Researcher: The target is the DUF4325 domain-containing protein from Enterobacteriaceae, and the binder is a nanobody.

Target sequence: MSNVTIDFNKLVGATTKKLFAGRANGQEAYNYFNLKQFNTDGKDLIYILMPESIVVSSSYFLGMLEKIIPDYSKPSDFFKVTILDGEQYKEGMLSEFDRAVKRGLRKNAPLF

Starting nanobody, numbered sequentially along the chain: QVQLVESGGGLVQPGGRLRLSCAASGFSSLGGRAQWYRQSPGTERELVAAINVPFGVADYGDSVKGRFTISRDNAKTTVYLEMNSLKPEDTATYYCSAVKNGQRYWGRGTQVTVSS

Predicted structure:
Amino acid sequence: MSNVTIDFNKLVGATTKKLFAGRANGQEAYNYFNLKQFNTDGKDLIYILMPESIVVSSSYFLGMLEKIIPDYSKPSDFFKVTILDGEQYKEGMLSEFDRAVKRGLRKNAPLF
Amino acid sequence: QVQLVESGGGLVQPGGRLRLSCAASGFSSLGGRAQWYRQSPGTERELVAAINVPFGVADYGDSVKGRFTISRDNAKTTVYLEMNSLKPEDTATYYCSAVKNGQRYWGRGTQVTVSS
């Protein structure tokens, strides 16, 4: 069991891509970074390495993390295991991440 | 030259309090996660507390829950550990750690001794 790393530098390397949007594109990133290896029962962490020049939408984050997020009960439980590692935390990007986590958790709410 | 510098350690009686500080000199930000570890002689370092820096969400080792509080001041690039209800078992060298740009940094440590 080991930490998983979502290194956006690997996605922007030889390209000029600055905007990461779309749920399907996020789902492709899930496979690219092999996130199925993440063990929610352990002490593993998700590192998200973000260069300064990118923007990531909530739909992209959701597509990337939607198979992991439902294993948690509330946003703070997921934030304990995720590391948004970058030099700049633009307020809009943090809001996009928060929205994606909340959307992913709504599937856990039972109907009574 | 980037470095983490801990301060605030010392000798305190059981039931006492201490506040540790960790200044991230040469850092522009704390990165994504900051932690406090501790180590007693002959043991491995153990995680005491961690904080998700952007969202301010803390997590704690079982032995310190309810007694210790991790926090950060992003403007001062500083991490804190407030320690209450200290026990002899808390005696250790306390290390600050931060993860930034995929790299882990360690401080040199500060000694906390809880003894009558």

Structures and binding outcomes here all come from computation, not from measurement.

Researcher: The first mutant carries V57R in CDR2. In the baseline, V57 packs against the target's S76, F79 and K80, on a helix. What does arginine do there?

Modeller: V57R is computed to be strongly unfavorable, so V57 stays. The mutant has no reliably predicted interface, so its new contacts can't be read. A likely reason is charge: arginine puts a positive group where the target already has K80.

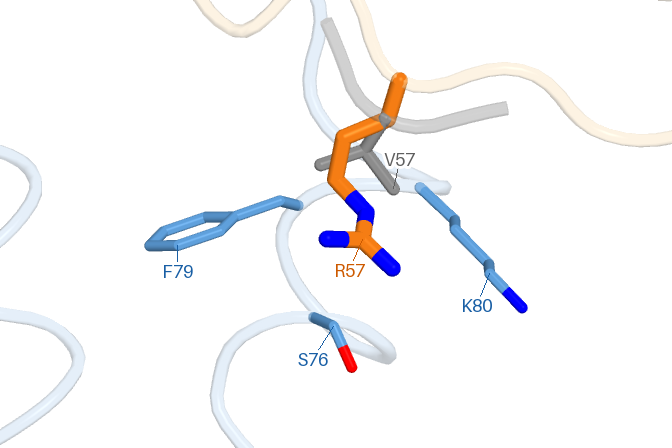
V57R, with the old side chain in gray, the new one in orange and the target's S76, F79 and K80 in blue. The close-ups each come from a single predicted structure, whose polar contacts are dashed; only those that persist from model to model count as bonds in the text.

Researcher: Next is R33T in CDR1. R33 packs on the target's L45 and I83, and its side chain hydrogen-bonds to the backbone of K80. Can threonine stand in?

Modeller: The prediction is again strongly unfavorable, and the baseline keeps R33. No dependable pose comes out for this mutant either. Threonine is much shorter than arginine, so it probably can't cover the same strand residues and reach K80 as well.

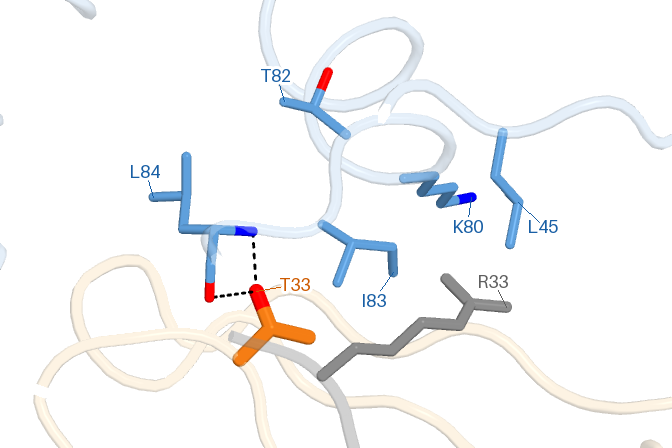
R33T in CDR1, near the target's L45, K80, T82, I83 and L84.

Researcher: F55N, in CDR2, swaps an aromatic ring for a small polar group. F55 packs on the target's F79, L84, L94 and F97. How does the substitution fare?

Modeller: It is computed to be strongly unfavorable, and F55 remains. The model doesn't settle on a binding mode, so there are no new contacts to compare. The surroundings of F55 are all hydrophobic, and asparagine likely offers them too little greasy surface.

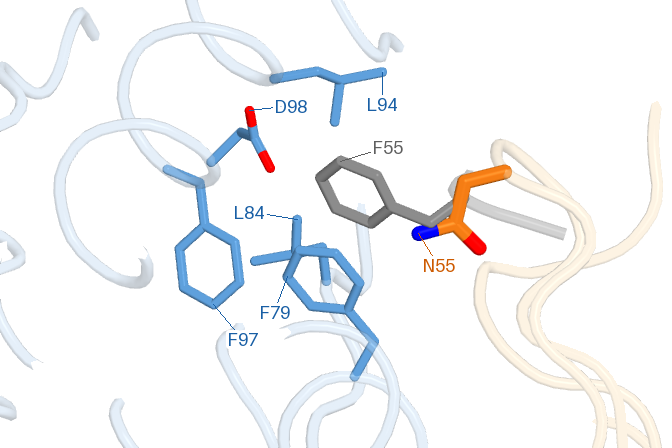
F55N, laid onto the earlier design's pose, with the target's F79, L84, L94, F97 and D98.

Researcher: Back in CDR1, the substitution is G31Q. G31 has no side chain, but its backbone hydrogen-bonds to the target's Y89. Does adding a side chain help?

Modeller: No: G31Q is computed to be strongly unfavorable, so glycine stays. Here the contacts are visible. Q31 packs on the target's G86 and E87 and hydrogen-bonds to the backbone of E87, but the bond to Y89 is gone, and the binder's P54 no longer packs on Y89. The added bulk probably disturbs a close fit, and the new contacts don't seem to make up for it.

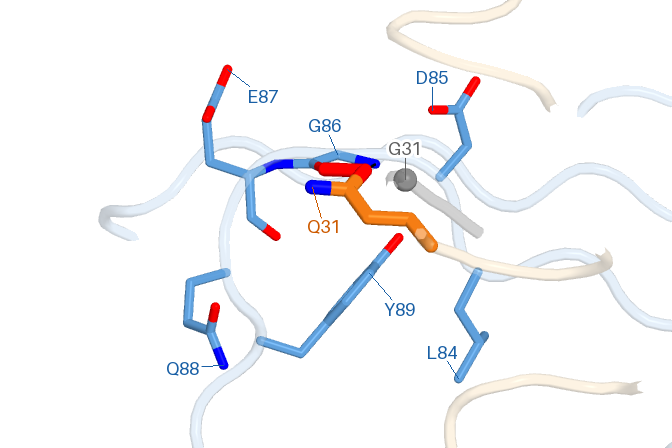
G31Q beside the target's loop, with L84, D85, G86, E87, Q88 and Y89 drawn.

Researcher: Position 55 again, now F55M. The baseline still has F55 against the target's F79, L84, L94 and F97. Is a hydrophobic side chain without a ring enough?

Modeller: F55M is computed to be favorable, and M55 enters the baseline. Methionine keeps F79, L84 and L94 but gives up F97. Around it, the binder's N52 gains a hydrogen bond to the target's T82 while losing its packing on F79, and P54 now packs on L84. Methionine is flexible as well as hydrophobic, which may let it fill the site while its neighbors settle better.

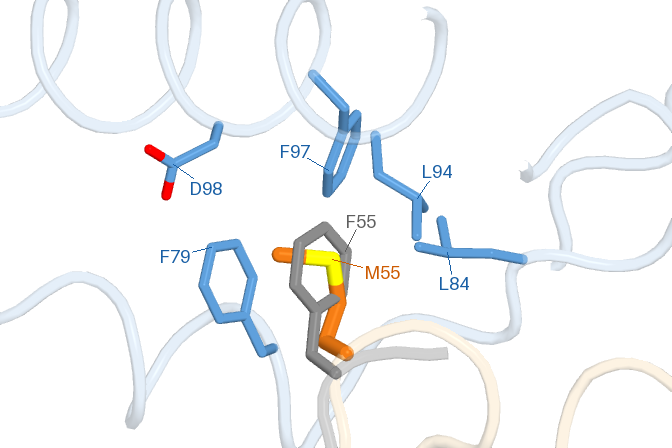
F55M in CDR2, with the target's F79, L84, L94, F97 and D98.

Researcher: With M55 in the baseline, M55W tries a large aromatic at the same spot. M55 packs on the target's F79, L84 and L94. Does tryptophan improve on it?

Modeller: The computed effect is strongly unfavorable, so M55 is kept. W55 holds those three residues and also reaches F97, yet N52 loses its bond to T82 and P54 its packing on L84. Tryptophan's size is the likely problem: it touches more itself but seems to cost its neighbors their places.

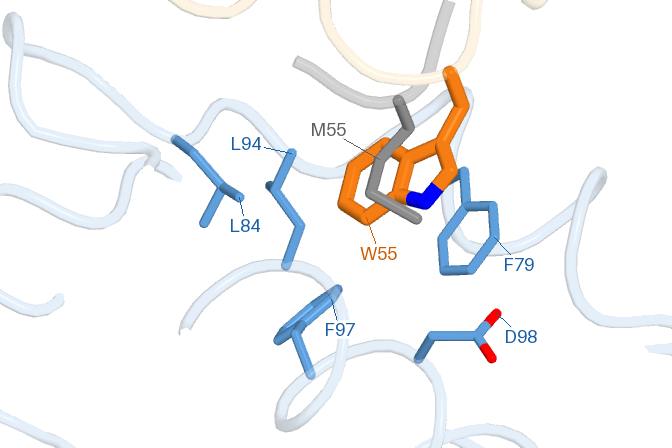
M55W, facing the target's F79, L84, L94, F97 and D98.

Researcher: The next mutant is N52Y, also in CDR2. N52's side chain hydrogen-bonds to the backbone of the target's F79 and T82, and to T82's side chain. Could tyrosine do the same work?

Modeller: Apparently not. N52Y is computed to be strongly unfavorable, and N52 stays. The mutant yields no trustworthy interface to inspect. Tyrosine is polar at its tip but far bulkier than asparagine, so it probably can't fit where N52 makes its bonds.

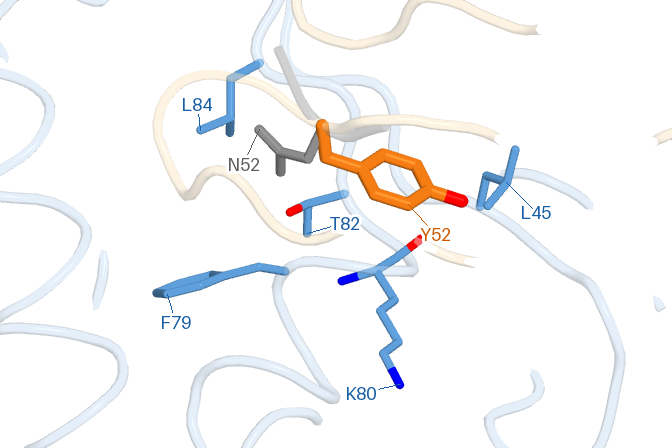
N52Y, laid onto the earlier design's pose, with the target's L45, F79, K80, T82 and L84.

Researcher: S29L is in CDR1. S29 hydrogen-bonds to the target's E87, a loop residue. What happens when leucine replaces it?

Modeller: S29L is computed to be strongly unfavorable; the baseline is unchanged. The new contacts can't be read, because the predicted pose isn't reliable. Leucine has no polar group in its side chain, so it can't replace the serine's bond to the charged E87.

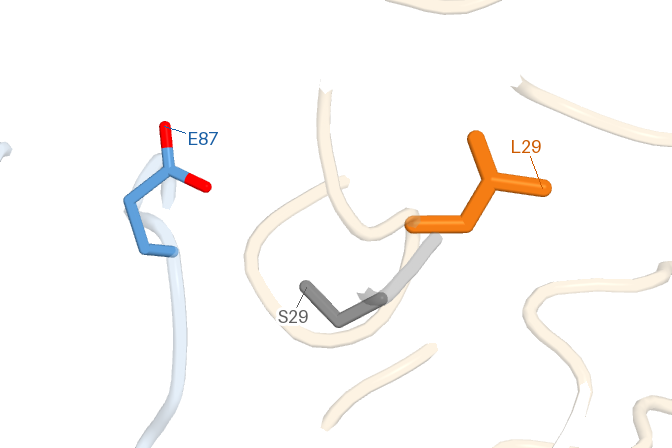
S29L in CDR1, with the target's E87.

Researcher: Then S29K, at the same position. The baseline serine still bonds to the target's E87, and lysine carries the opposite charge to that glutamate. Does that pay off?

Modeller: Despite the matching charge, the prediction is strongly unfavorable, and S29 remains. No salt bridge can be claimed, since the mutant lacks a well-defined pose. Together with S29L, this suggests that a small side chain matters here, not just polarity.

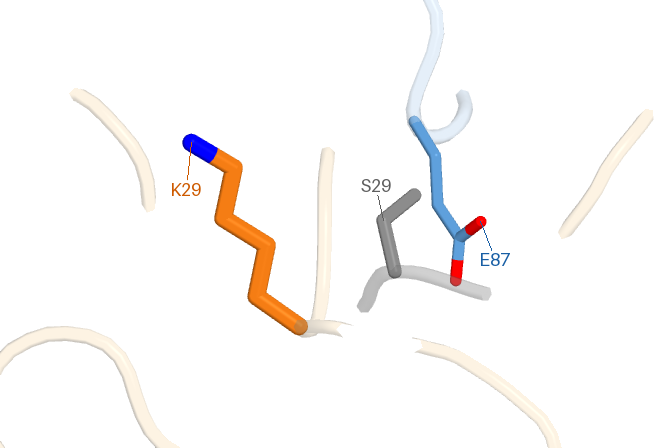
S29K in CDR1, with the target's E87.

Researcher: N52H returns to position 52. The baseline asparagine bonds to the backbone of the target's F79 and T82 and to T82's side chain. Histidine is smaller than tyrosine and can also hydrogen-bond. Is it tolerated?

Modeller: N52H is computed to be strongly unfavorable too, so asparagine holds its place. Once more the model gives no usable picture of the new contacts. Both replacements tried here are polar aromatic rings, and both are larger than asparagine, which points to size and shape as the likely limit.

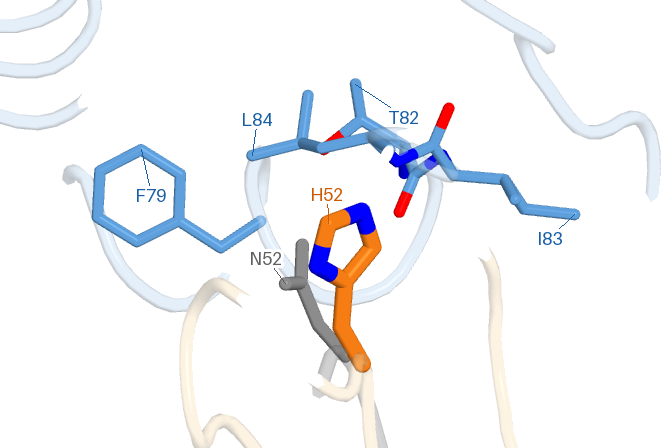
N52H, laid onto the earlier design's pose, with the target's F79, T82, I83 and L84.

Researcher: Next comes P54R in CDR2. P54 packs on the target's L84, Y89 and L94, with E87 nearby. What does arginine bring?

Modeller: A gain: P54R is computed to be favorable, and R54 joins M55 in the baseline. Arginine keeps the packing on all three residues, and its side chain adds hydrogen bonds to the backbone of L84 and G86 plus a salt bridge with E87. Its long, positively charged side chain likely suits a spot with both hydrophobic neighbors and a glutamate.

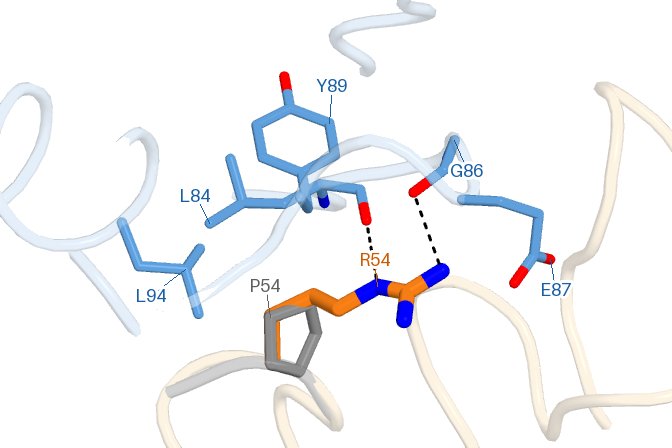
P54R, with the target's L84, G86, E87, Y89 and L94.

Researcher: D59W sits at the far end of CDR2. D59 packs on the target's K80. Is a large aromatic better against that lysine?

Modeller: D59W is computed to be unfavorable, though less severely than many of the others, and D59 stays. W59 still packs on K80, but N52 loses its bond to T82, R54 its salt bridge with E87, and V57 its packing on K80. Replacing a negative residue beside a lysine also removes a favorable charge pairing, which may add to the cost.

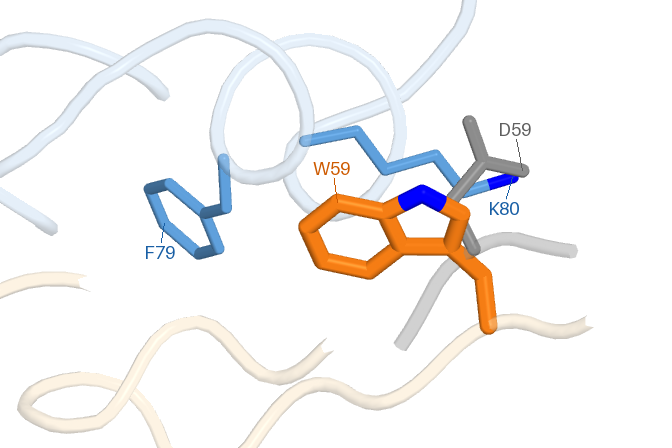
D59W, with the target's F79 and K80.

Researcher: R33L tries a hydrophobic residue where threonine went in before. R33 packs on the target's L45 and I83 and bonds to the backbone of K80. Does leucine manage without that bond?

Modeller: It is computed to be neither favorable nor unfavorable, close to even, so the baseline keeps R33. L33 packs on Y47 and I83. Elsewhere bonds are traded: S29 loses E87 and N52 loses T82's side chain, while R54 swaps the backbone of L84 for that of E87. N52 gains packing on I83, and M55 on F97. Leucine's hydrophobic surface probably makes up for the polar contact it gives up.

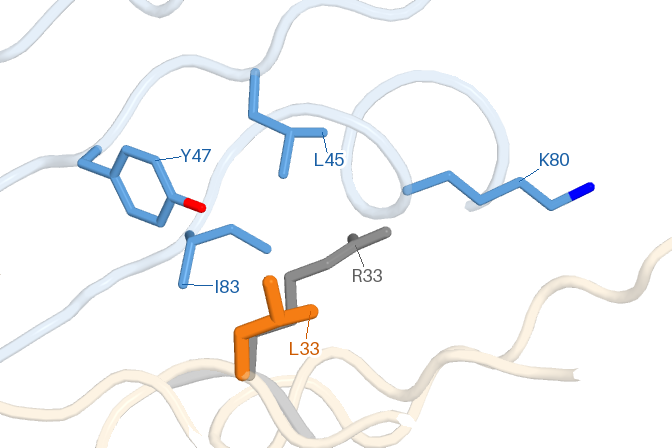
R33L, with the target's L45, Y47, K80 and I83.

Researcher: This mutant combines R33M, N101I and G102W. R33 has the contacts just described, and N101 and G102, in CDR3, each make a backbone hydrogen bond to the target's D85. What does the set do?

Modeller: Together the three are computed to be strongly unfavorable, and none is carried forward. M33 packs only on I83. I101 and W102 both keep their backbone bonds to D85; I101 adds packing on G86, and W102 on T5, D7, Y47 and L49. Meanwhile S29 loses E87, N52 loses T82's side chain and R54 loses its salt bridge with E87. The lost polar contacts may outweigh the added surface, but the predictions can't say which substitution is to blame.

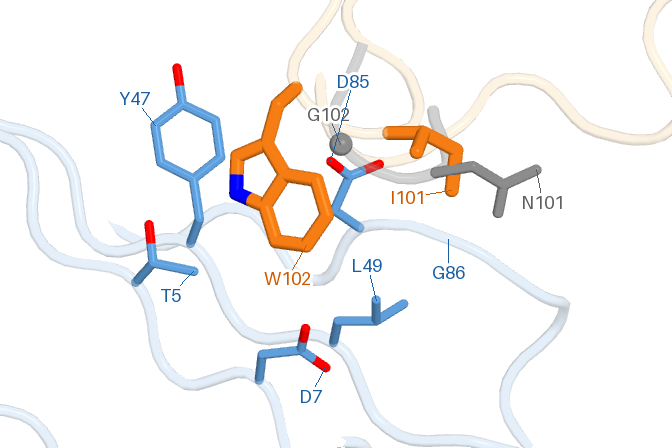
N101I and G102W in CDR3, with the target's T5, D7, Y47, L49, D85 and G86.

Researcher: Another triple: S28Y, V99W and N101F. S28 lies at the edge of the target's E87, V99 packs on Y47, and N101 bonds through its backbone to D85. Do three aromatics help?

Modeller: The combination is computed to be unfavorable, so the baseline stands. Y28 makes no more of E87 than serine did, W99 adds I83 to Y47, and F101 keeps the backbone bond to D85. The clear loss is R54's salt bridge with E87. That may explain the result, but the three effects can't be separated.

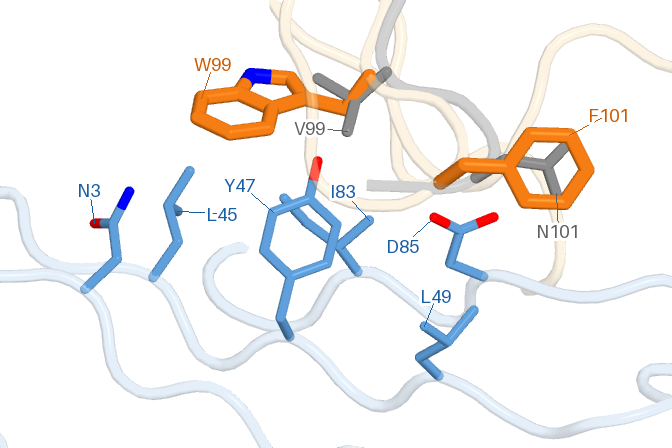
V99W and N101F in CDR3, with the target's N3, L45, Y47, L49, I83 and D85.

Researcher: Now R33L, R54N and V99R together. R33 touches the target's L45, I83 and K80; R54 has its backbone bonds, its packing and the E87 salt bridge; V99 packs on Y47. Is giving up R54 affordable?

Modeller: In this company, yes: the mutant is computed to be favorable, and L33, N54 and R99 all enter the baseline. N54 keeps a bond to the backbone of L84 and packing on L94, but loses the salt bridge. R99 still packs on Y47 and forms a new salt bridge with D85. S28 and S29 gain bonds to E87, and N52 packs on I83, though M55 loses L84 and L94. The opposite charges of R99 and D85 are a plausible source of the gain. R33L alone was about even, but R54N and V99R aren't tested separately.

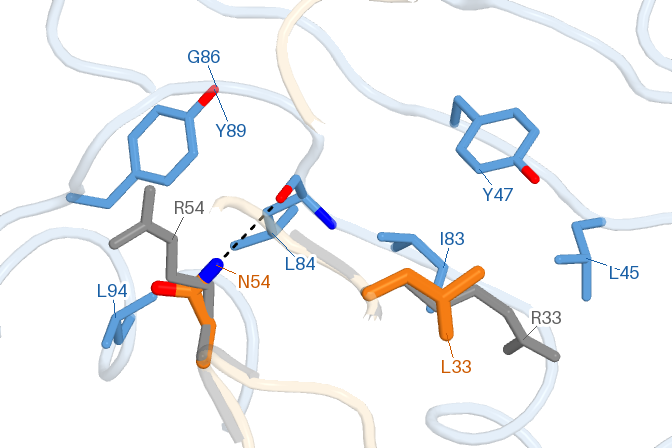
R33L and R54N, with the target's L45, Y47, I83, L84, G86, Y89 and L94.

Researcher: K100R in CDR3 keeps the positive charge. K100 packs on the target's E87 and forms a salt bridge with it. Does arginine do it better?

Modeller: K100R is computed to be about neutral, so K100 stays. R100 makes the same packing and the same salt bridge, which fits the idea that the charge matters more here than which residue carries it.

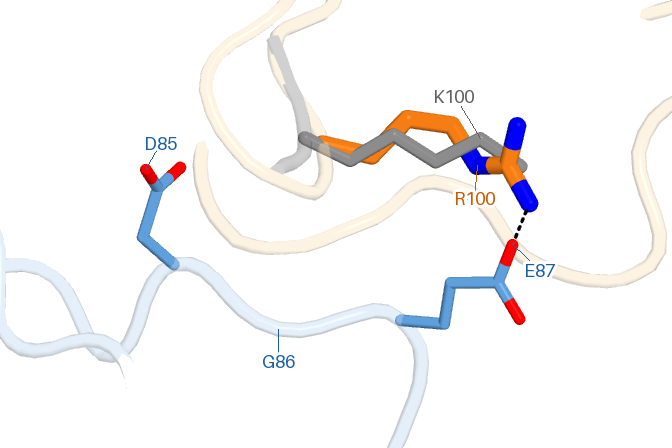
K100R, with the target's D85, G86 and E87.

Researcher: Which design is best overall, then?

Modeller: The one with L33, N54, M55 and R99, computed to be strongly favorable relative to the starting nanobody.

Final sequence: QVQLVESGGGLVQPGGRLRLSCAASGFSSLGGLAQWYRQSPGTERELVAAINVNMGVADYGDSVKGRFTISRDNAKTTVYLEMNSLKPEDTATYYCSARKNGQRYWGRGTQVTVSS

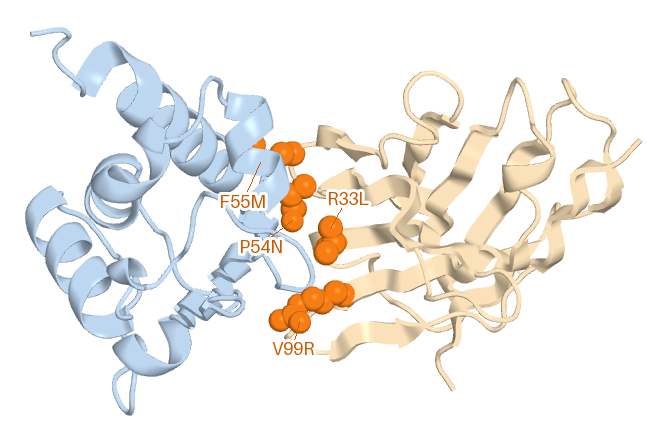
The whole final complex, target in pale blue and binder in pale orange, with the side chains that differ from the start as orange spheres.

Researcher: What does this target want from a binder?

Modeller: The predictions favor a hydrophobic center in CDR2 with charged and polar contacts around it. Position 55 needs a flexible hydrophobic side chain: methionine is preferred to phenylalanine, while tryptophan and asparagine both do badly. V57 should stay small and uncharged beside K80. N52 should stay asparagine, since tyrosine and histidine both fail, and D59 is better kept than replaced by tryptophan.

In CDR1, G31 and S29 are best left small. Position 33 accepts arginine or leucine but not threonine; methionine there is tested only in company.

The target's acidic loop residues, D85 and E87, favor positive partners at certain places. Lysine and arginine serve equally at 100, and arginine at 99 looks promising, though it arrives with other changes. S29K shows that positive charge isn't welcome everywhere near E87. At 54, arginine improves on proline, and asparagine works in the final combination.

N101 and G102 hold D85 through their backbones. Bulky hydrophobic replacements there appear only in unfavorable combinations, so caution is sensible, but the blame remains unassigned.